The KH-like domain of the GTPase Der from Saccharophagus degradans presents a binder with a mixed surface. Nonpolar side chains on its helices lie among lysines, glutamates and polar loops, so a partner that covers the former must also accommodate groups that are costly to strip of water. The binder here is an antibody Fv. All structures and effects on binding are computed, not measured.

Target sequence: EKLNTNFLTKILEFAVSQHQPPLVNGRRIKLRYAHAGGQNPPIIVIHGNQTAAVPKNYVRYLEKIFRKELELHGTPIRFEFKSSE

Starting design: VH: EVQLVQSGAEVKKPGASVKVSCKASGYTDDAYIVHWVRQAPGQGLEWIGGITAMFRNTKYRQKFQGRVTMTADTSTSTVYMELSSLRSEDTAVYYCARRKIGYPLYGRGTYQVVWGQGTLVTVSS VL: DVQVTQSPSSLSASVGDRVTITCRSSQSSNEFLFVDFLSWYLHKPGKAPQLLIYEASNRASGVPDRFSGSGSGTDFTLTISSLQPEDFATYYCMQHVNGILTFGQGTKVEIK

A model of the two together, with the target as the first chain:
């Protein structure tokens, strides 16, 4: 459970390091950590700030990275975004 | 170090099913995949399919689709492969092979594949 | 479907010989992070397969340095620089593409 959060967060950190989220209102969207939210279908919960503003093309980018790293070939992933702000 | 122990040899008749277990010992998390590979007499290695433990996502070689089911019990660190409608050509040694997922990113520098000892399944009339 | 073809299917060589086995895939596996997901395995009767090379060129732990892998994209080579008596085995390349593992047909190496 903790190990799943650590692992998923490392995938998120890699994804952000390769392609940062955009600025919204002069402030960069920050994605802080990820954890599992469900198994069937796979749900990945991402916490950060301004997460409601994450564009659809960035969500598709995240899906590509996570699907590859989790080896979920042919399986749809769902993201749930949570924001502290 | 993770070690894999498979269930014992099986003798089955055509049309029956077989369920082979693969139990991991040692400290593990759910970030792994188990592949099943077989070798029939006089033949090469043939991948059957794989299952990820975290989401229990499965992928099967097309020729086995509909006859194979893989399941995982993470509480016992055991993965199962069930093959149904057995035929004589299914006679083979069946291996499980386990590795961490997140390759190449997460598993880079620690890449390891651990193999079970193999389970002979004999299908005879 | 990915198709993986090894050459030769078998060979006979003397101790000390340089042995080269080739592996050709119908599809590249390196689109993500530019890593070739191509492995080489050694398999002896009655034993589980043994990983020799991963990511086309990285030797697995405990594998002698006479084994080397090379190549990229769709063309790969396993080289044994100086064949030893314990190297009698069947060798397989294996490619991972989109969750599917595909083994080559194998190369049986016999020592004269």
């Amino acid at each position: 459970e903790k190990l799943n959060t650590n692992f998923l967060t490392k995938i998120l950190e890699f994804a952000v390091s390769q392609h940062q989220p955009p600025l919204v209102n002069g402030r960069r969207i920050k994605l802080r950590y990820a954890h599992a939210g469900g198994q069937n279908p796979p749900i990945i919960v991402i916490h950060g700030n301004q997460t409601a503003a994450v564009p659809k093309n960035y969500v598709r980018y995240l899906e590509k990275i996570f699907r590859k790293e989790l080896e979920l070939h042919g399986t749809p992933i769902r993201f749930e975004f949570k924001s502290s702000e | 170090e993770v070690q894999l122990v498979q269930s014992g040899a099986e003798v089955k008749k055509p049309g029956a099913s077989v369920k082979v277990s693969c139990k991991a010992s040692g400290y593990t998390d759910d970030a792994y995949i188990v592949h099943w590979v077989r070798q029939a007499p006089g033949q090469g290695l043939e991948w059957i399919g794989g299952i990820t433990a975290m989401f229990r996502n499965t992928k099967y070689r097309q020729k086995f689709q509909g006859r194979v089911t893989m399941t995982a019990d993470t509480s016992t660190s055991t993965v199962y492969m069930e093959l149904s409608s057995l035929r004589s050509e299914d006679t083979a040694v069946y291996y499980c092979a386990r590795r961490k997922i997140g390759y190449p990113l997460y598993g880079r520098g620690t890449y390891q594949v651990v193999w079970g000892q193999g389970t002979l399944v004999t299908v005879s009339s | 479907d990915v198709q993986v073809t090894q050459s030769p299917s078998s060979l006979s060589a003397s101790v000390g010989d340089r042995v080269t086995i080739t592996c050709r895939s119908s599809q590249s596996s390196n689109e993500f992070l530019f890593v070739d997901f191509l492995s080489w395995y050694l398999h002896k009767p009655g034993k589980a397969p043994q990983l020799l090379i991963y990511e086309a060129s990285n030797r697995a732990s405990g594998v002698p340095d006479r084994f080397s892998g090379s190549g990229s994209g769709t063309d790969f080579t396993l080289t044994i620089s100086s064949l030893q008596p314990e190297d009698f085995a069947t060798y397989y390349c294996m490619q991972h593409v989109n969750g599917i593992l595909t083994f080559g047909q194998g190369t049986k190496v016999e020592i004269k």

Numbering runs sequentially along each chain. Binder residues are marked HC (heavy chain) or LC (light chain), and unmarked residues belong to the target. At the outset, CDR-H1 meets Leu3 and Phe7, CDR-H2 reaches Gln39 and Leu72, CDR-H3 spans Phe7, Phe14 and Glu69, and CDR-L1 lies against Lys68. Each mutant is made from, and compared with, the best design so far, called the working design.

## HC p.Phe55Asn

Introduced into CDR-H2, HC p.Phe55Asn is a large setback for predicted binding. The phenylalanine lies against Gly38, Gln39, Pro42, Leu70 and Leu72. The mutant cannot be placed reliably, so its contacts are unknown, but a small polar amide is probably a poor substitute in these largely nonpolar surroundings.

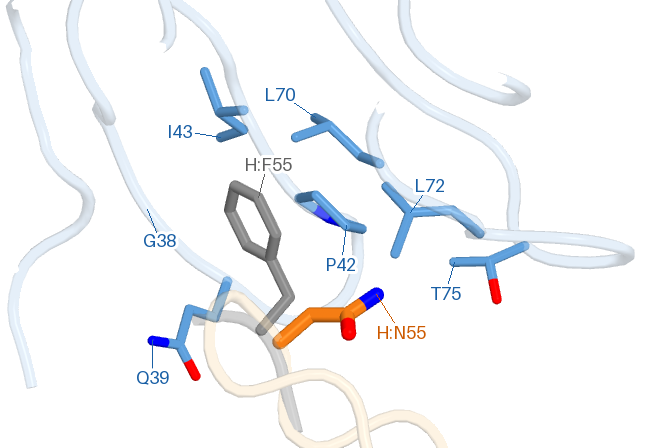
HC p.Phe55Asn, with the old side chain gray, the new one orange, and target residues including Pro42, Leu70 and Leu72 blue. Here and below, any dashes link polar atoms that lie close in one sampled model; a bond that most other predictions lack is treated as absent in the text.

## HC p.Tyr103Arg

Modelled binding by the HC p.Tyr103Arg mutant resembles that of the working design. The CDR-H3 tyrosine only grazes Glu69, whereas arginine forms a salt bridge with it. Among other shifts, the backbone hydrogen bond between HC Gly102 and Glu69 disappears, so gains and losses may cancel. Tyrosine stays.

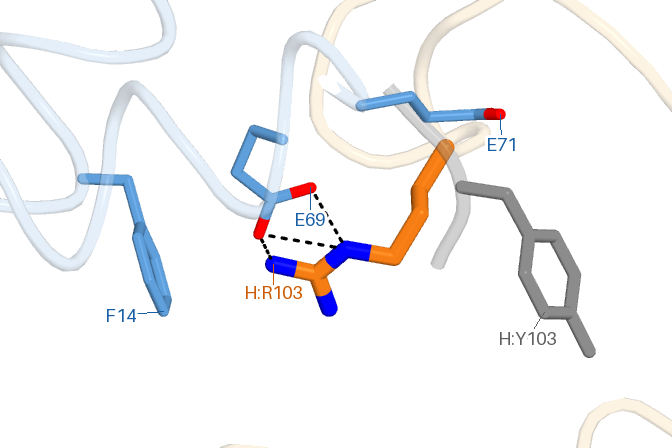
HC p.Tyr103Arg with target Phe14, Glu69 and Glu71.

## LC p.Phe32Asp

For LC p.Phe32Asp, the computed verdict is stabilizing for binding. The CDR-L1 phenylalanine rests on Ile65, Lys68 and Glu69, and aspartate trades that packing for a salt bridge with Lys68. A carboxylate plausibly suits this charged stretch better, although a new backbone hydrogen bond between HC Asp30 and Asn4 may contribute. This mutant becomes the working design.

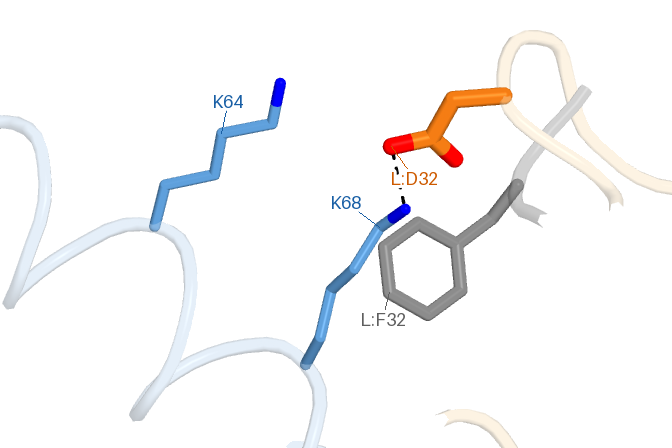
LC p.Phe32Asp with target Lys64 and Lys68, the old binder overlaid on the new pose.

## HC p.Met54Ile

The binder bearing HC p.Met54Ile is predicted to hold the target less well than the working design. The CDR-H2 methionine touches Asn4, Phe7 and Leu8 and makes a backbone hydrogen bond to Gln39. Isoleucine retains only Phe7, probably because its shorter, branched side chain lacks methionine's reach and flexibility.

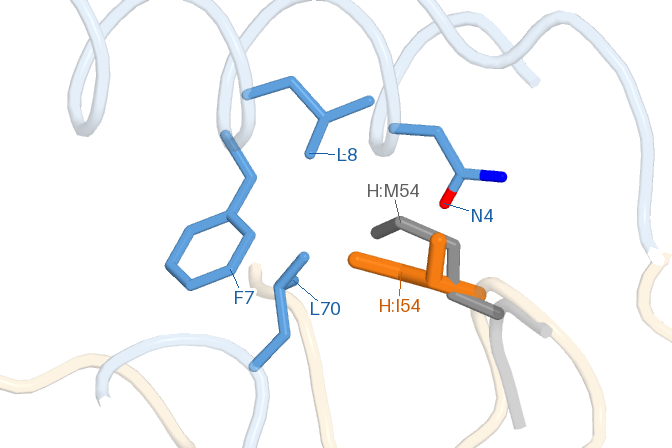
HC p.Met54Ile with target Asn4, Phe7, Leu8 and Leu70.

## HC p.Arg108Val

Placed in CDR-H3, HC p.Arg108Val is a neutral change for predicted binding. Arginine has no persistent partner on the target, while in the mutant both the valine and HC Tyr106 meet Phe14. Loss of the backbone hydrogen bond between HC Asp30 and Asn4 may offset this, and the mutation is not kept.

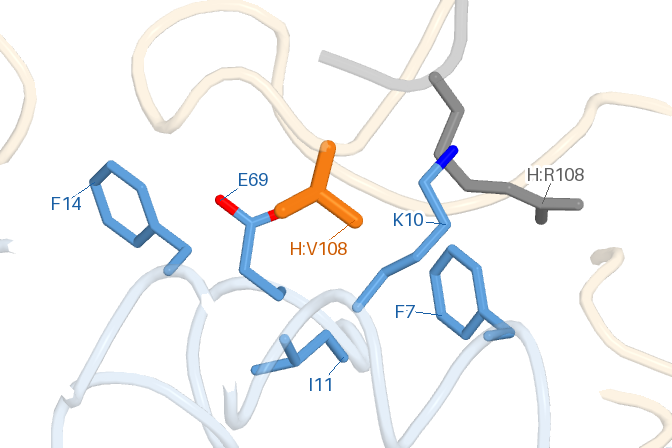
HC p.Arg108Val with target Phe7, Lys10 and Phe14, the old binder overlaid on the new pose.

## HC p.Pro104Gln

Predicted binding by the HC p.Pro104Gln mutant surpasses that of the working design. Proline makes no lasting contact, but glutamine lies against Phe14 and Glu69 and forms a backbone hydrogen bond to the latter. Next door, HC Leu105 gains Phe7 and Lys10, while HC Tyr106 releases Lys10. Replacing proline frees the backbone and supplies an amide hydrogen, which may help CDR-H3 settle onto the helices. The mutation joins LC p.Phe32Asp in the working design.

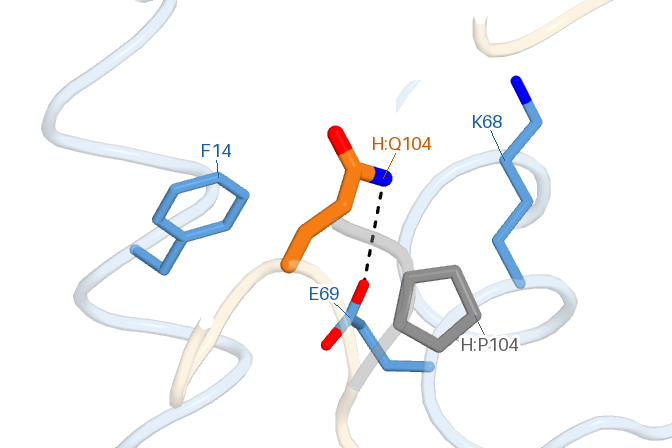
HC p.Pro104Gln with target Phe14, Lys68 and Glu69, the old binder overlaid on the new pose.

## HC p.Asn57Val

The mutation HC p.Asn57Val is computed to destabilize binding. The CDR-H2 asparagine leans on Leu72 and hydrogen-bonds to Thr75. Valine touches both, but its side chain cannot make that bond, which suggests that packing alone serves this target loop less well.

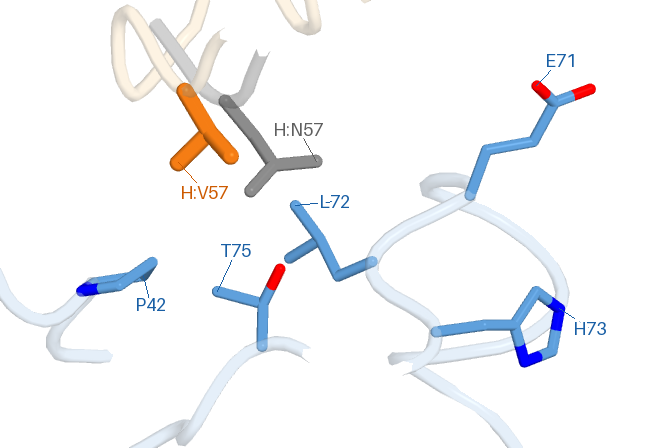
HC p.Asn57Val with target Pro42, Leu72 and Thr75.

## HC p.Ile101Leu

With HC p.Ile101Leu, the binder is expected to stick about as well as the working design. Both isomers reach Phe7, Leu70 and Glu71 from CDR-H3, although HC Asp30 loses its hydrogen bonds to Asn4 in the mutant. The position appears to accept either branching pattern, and isoleucine is retained.

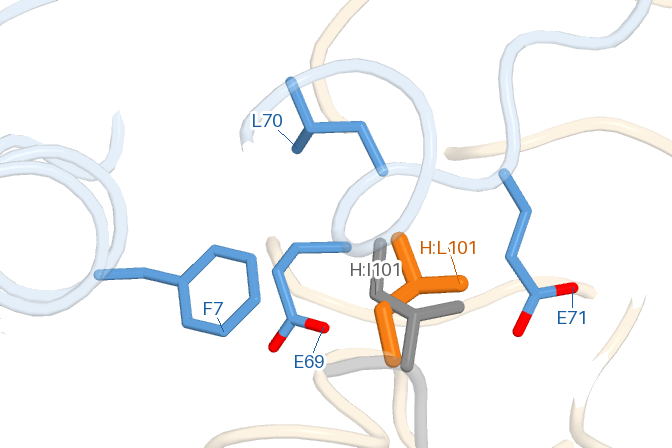
HC p.Ile101Leu with target Phe7, Leu70 and Glu71.

## HC p.Asp29Ile

Introduced into CDR-H1, HC p.Asp29Ile is a setback for modelled binding. Aspartate sits against Leu3, whereas isoleucine turns to Phe7. HC Met54 then loses both Phe7 and its backbone hydrogen bond to Gln39, so the new nonpolar contact may displace a more useful one.

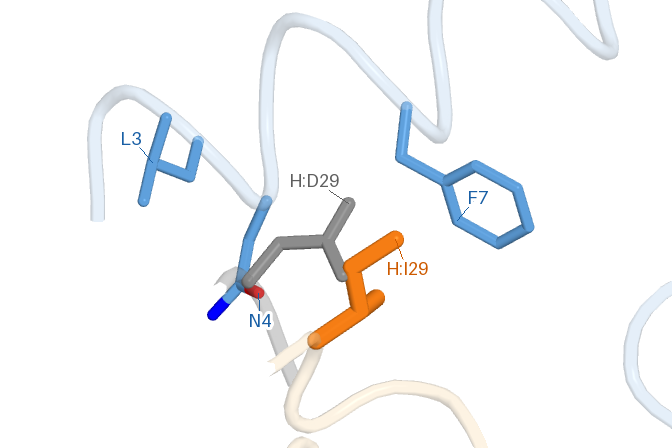
HC p.Asp29Ile with target Leu3, Asn4 and Phe7.

## HC p.Asp29Tyr

Computed binding by the HC p.Asp29Tyr mutant trails that of the working design. Tyrosine keeps Leu3 and adds Phe7, but the binder shifts. Despite new contacts elsewhere, HC Met54 leaves Phe7 and HC Phe55 leaves Leu70. Both replacements for this aspartate seem to unsettle CDR-H2 by competing for Phe7.

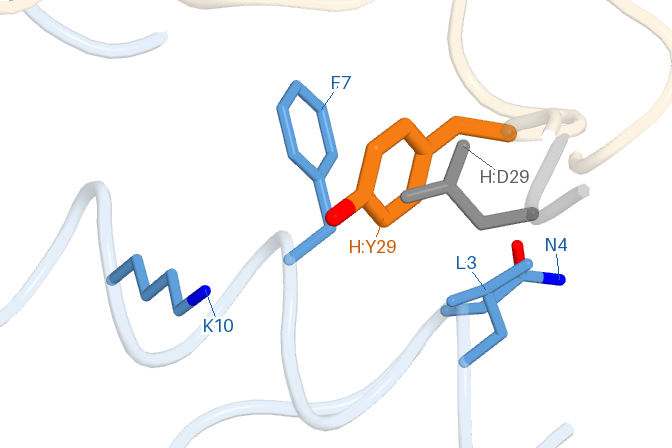
HC p.Asp29Tyr with target Leu3, Asn4, Phe7 and Lys10.

## HC p.Arg56Tyr

For HC p.Arg56Tyr, the prediction is a strong destabilization of binding. The CDR-H2 arginine only brushes Gln39, and tyrosine meets it more fully. CDR-L1 gains contacts with Lys64 and Lys68, while CDR-H1 loses its hold on Leu3 and Asn4. That redistribution may be costly, but the local contacts do not explain so large a loss.

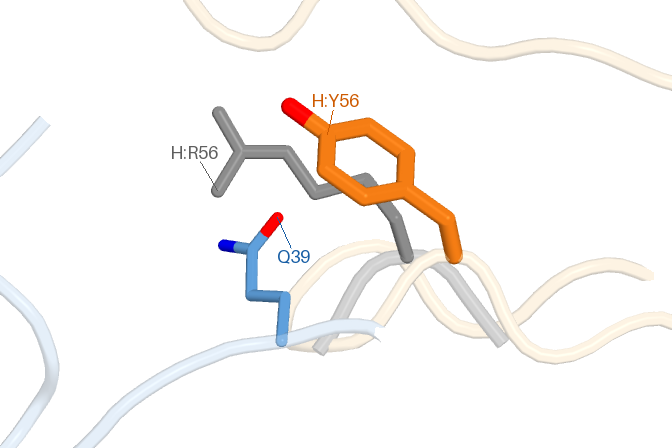
HC p.Arg56Tyr with target Gln39.

## HC p.Asn57Thr

The binder bearing HC p.Asn57Thr is predicted to stick far worse than the working design. It adopts a different pose, with threonine against Phe14 instead of Leu72 and Thr75. Like valine, threonine branches close to the backbone and fails to preserve the hydrogen bond, suggesting that asparagine's geometry matters as well as its polarity.

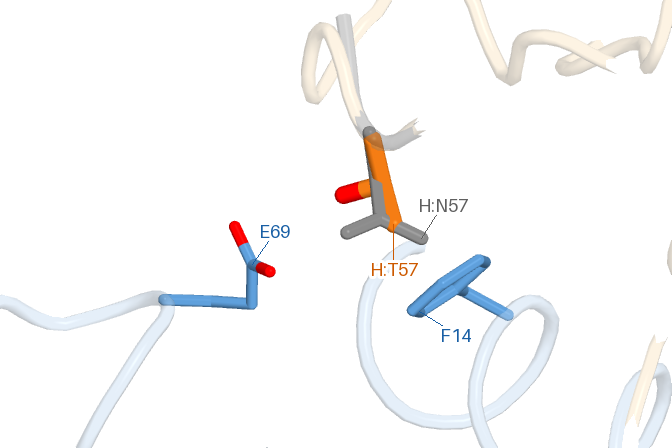
HC p.Asn57Thr with target Phe14 and Glu69, the old binder overlaid on the new pose.

## HC p.Phe55Trp

In this binder, HC p.Phe55Trp is a large setback for computed binding. In the working design, phenylalanine fits against Ala36, Pro42 and Leu70. Tryptophan exchanges Ala36 for Phe7, Gln39 and Leu72, but the pose shifts and HC Met54 loses Asn4 and Leu8. Taken with the asparagine mutant, this implies a site that favors a nonpolar group of limited size.

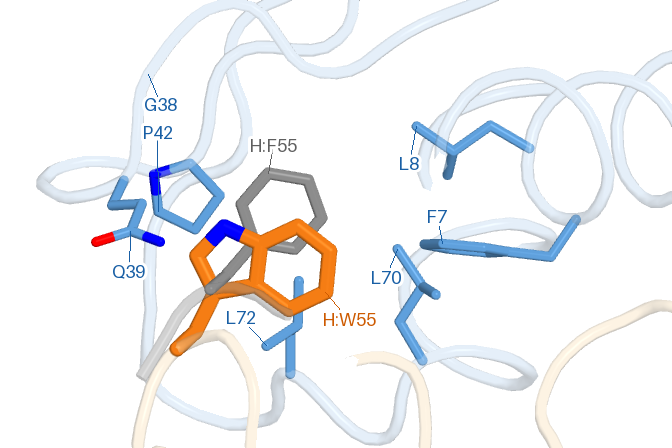
HC p.Phe55Trp with target Phe7, Gln39, Pro42, Leu70 and Leu72.

## HC p.Leu105Gln

Predicted binding by the HC p.Leu105Gln mutant falls short of that of the working design. The CDR-H3 leucine covers a helical face formed by Phe7, Lys10, Ile11 and Phe14. Glutamine merely skims Phe14 and Glu69, presumably because its amide is poorly suited to burial against so much hydrocarbon.

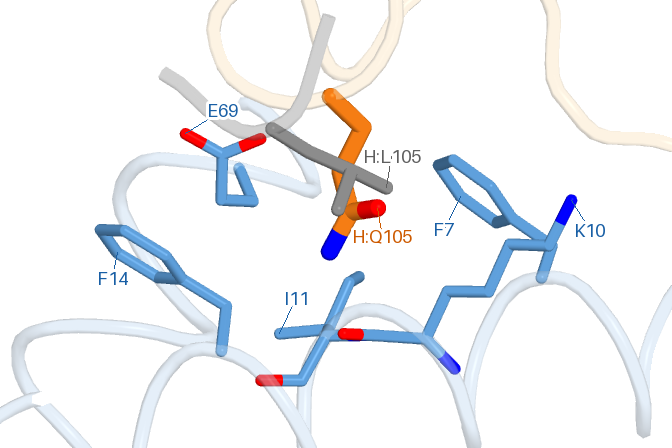
HC p.Leu105Gln with target Phe7, Ile11, Phe14 and Glu69.

## LC p.Leu33Phe

The modelled verdict on LC p.Leu33Phe is neutral for binding. The larger CDR-L1 side chain turns a glancing contact with Lys68 into fuller packing, while HC Leu105 exchanges Phe7 for Glu69. Extra surface against a flexible lysine may be worth little, and leucine stays.

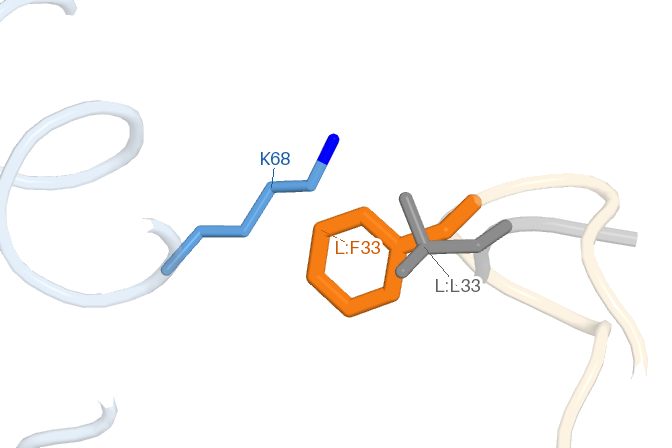
LC p.Leu33Phe with target Lys68.

## HC p.Leu105Gly

Carrying HC p.Leu105Gly, the binder is expected to hold the target far less well than the working design. Glycine keeps none of leucine's contacts, the pose shifts, and HC Tyr106 also leaves Phe7. Removing the side chain probably both uncovers the nonpolar face and loosens CDR-H3.

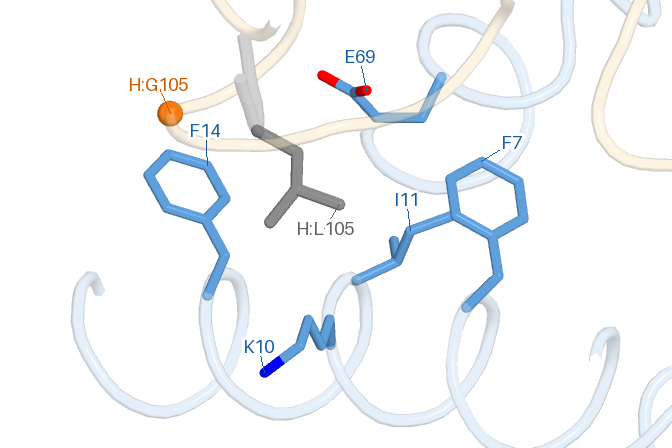
HC p.Leu105Gly with target Phe7, Lys10, Ile11 and Phe14.

## HC p.Ile33Lys

Introduced into CDR-H1, HC p.Ile33Lys is a setback for predicted binding. Isoleucine scarcely reaches Glu71, whereas lysine forms a salt bridge with it, and HC Asp30 loses its backbone hydrogen bond to Asn4. Because Glu71 already pairs with HC Arg99, another cation may not repay the cost of shedding its water.

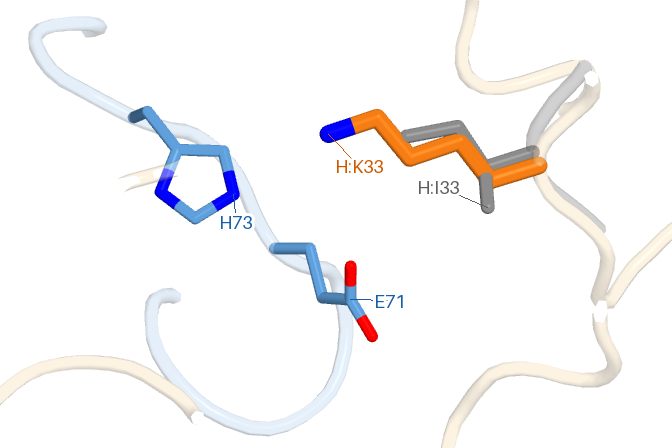
HC p.Ile33Lys with target Glu71 and His73.

## HC p.Leu105Arg

Modelled binding by the HC p.Leu105Arg mutant trails that of the working design. Arginine keeps Phe14 and forms a salt bridge with Glu69, but gives up Phe7, Lys10 and Ile11. HC Gly102 also loses its backbone hydrogen bond to Glu69. As with glutamine and glycine, reduced coverage of the helical face is the likely cost.

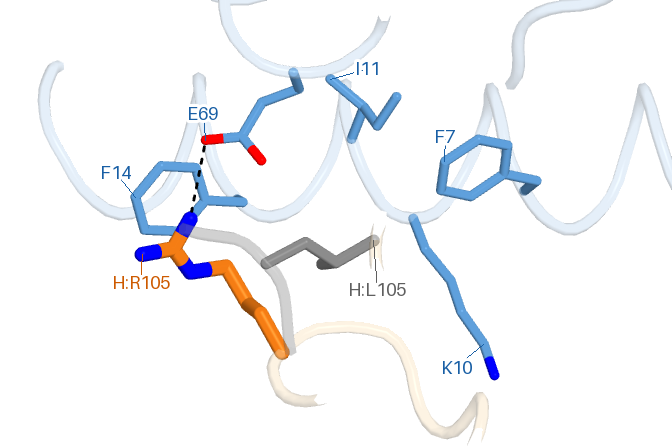
HC p.Leu105Arg with target Phe7, Ile11, Phe14 and Glu69.

## The resulting interface

The best design overall is LC p.Phe32Asp + HC p.Pro104Gln. It is predicted to bind far better than the starting design, and its interface is modelled with confidence.

Final design: VH: EVQLVQSGAEVKKPGASVKVSCKASGYTDDAYIVHWVRQAPGQGLEWIGGITAMFRNTKYRQKFQGRVTMTADTSTSTVYMELSSLRSEDTAVYYCARRKIGYQLYGRGTYQVVWGQGTLVTVSS VL: DVQVTQSPSSLSASVGDRVTITCRSSQSSNEDLFVDFLSWYLHKPGKAPQLLIYEASNRASGVPDRFSGSGSGTDFTLTISSLQPEDFATYYCMQHVNGILTFGQGTKVEIK

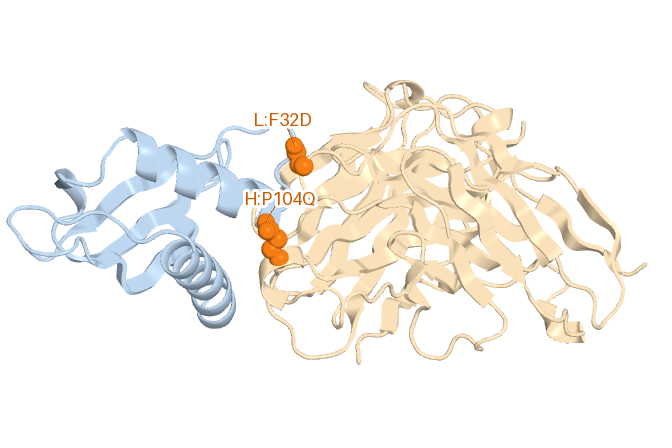
The final complex, with the target pale blue, the binder pale orange, and the side chains changed by LC p.Phe32Asp + HC p.Pro104Gln as orange spheres.

The predictions favor a closely fitted nonpolar core. HC Leu105 covers the helical face from Phe7 to Phe14, flexible HC Met54 reaches Phe7 and Leu8, and the single ring of HC Phe55 sits against Pro42 and Leu70. Either isoleucine or leucine serves at HC position 101.

Around this core, they favor well-placed polar groups: a carboxylate at LC position 32 for Lys68, glutamine at HC position 104 with its backbone bond to Glu69, and asparagine at HC position 57 for Thr75. HC Asp29 and HC Arg56 are best retained despite their modest contacts, while the pairing of HC Arg99 with Glu71 remains untested by mutation.

They disfavor shrinking the core side chains or making them polar, enlarging the ring at HC position 55, crowding Phe7 from HC position 29, and adding another cation at Glu71. A new contact appears most useful when it leaves the core packing and its neighboring hydrogen bonds in place.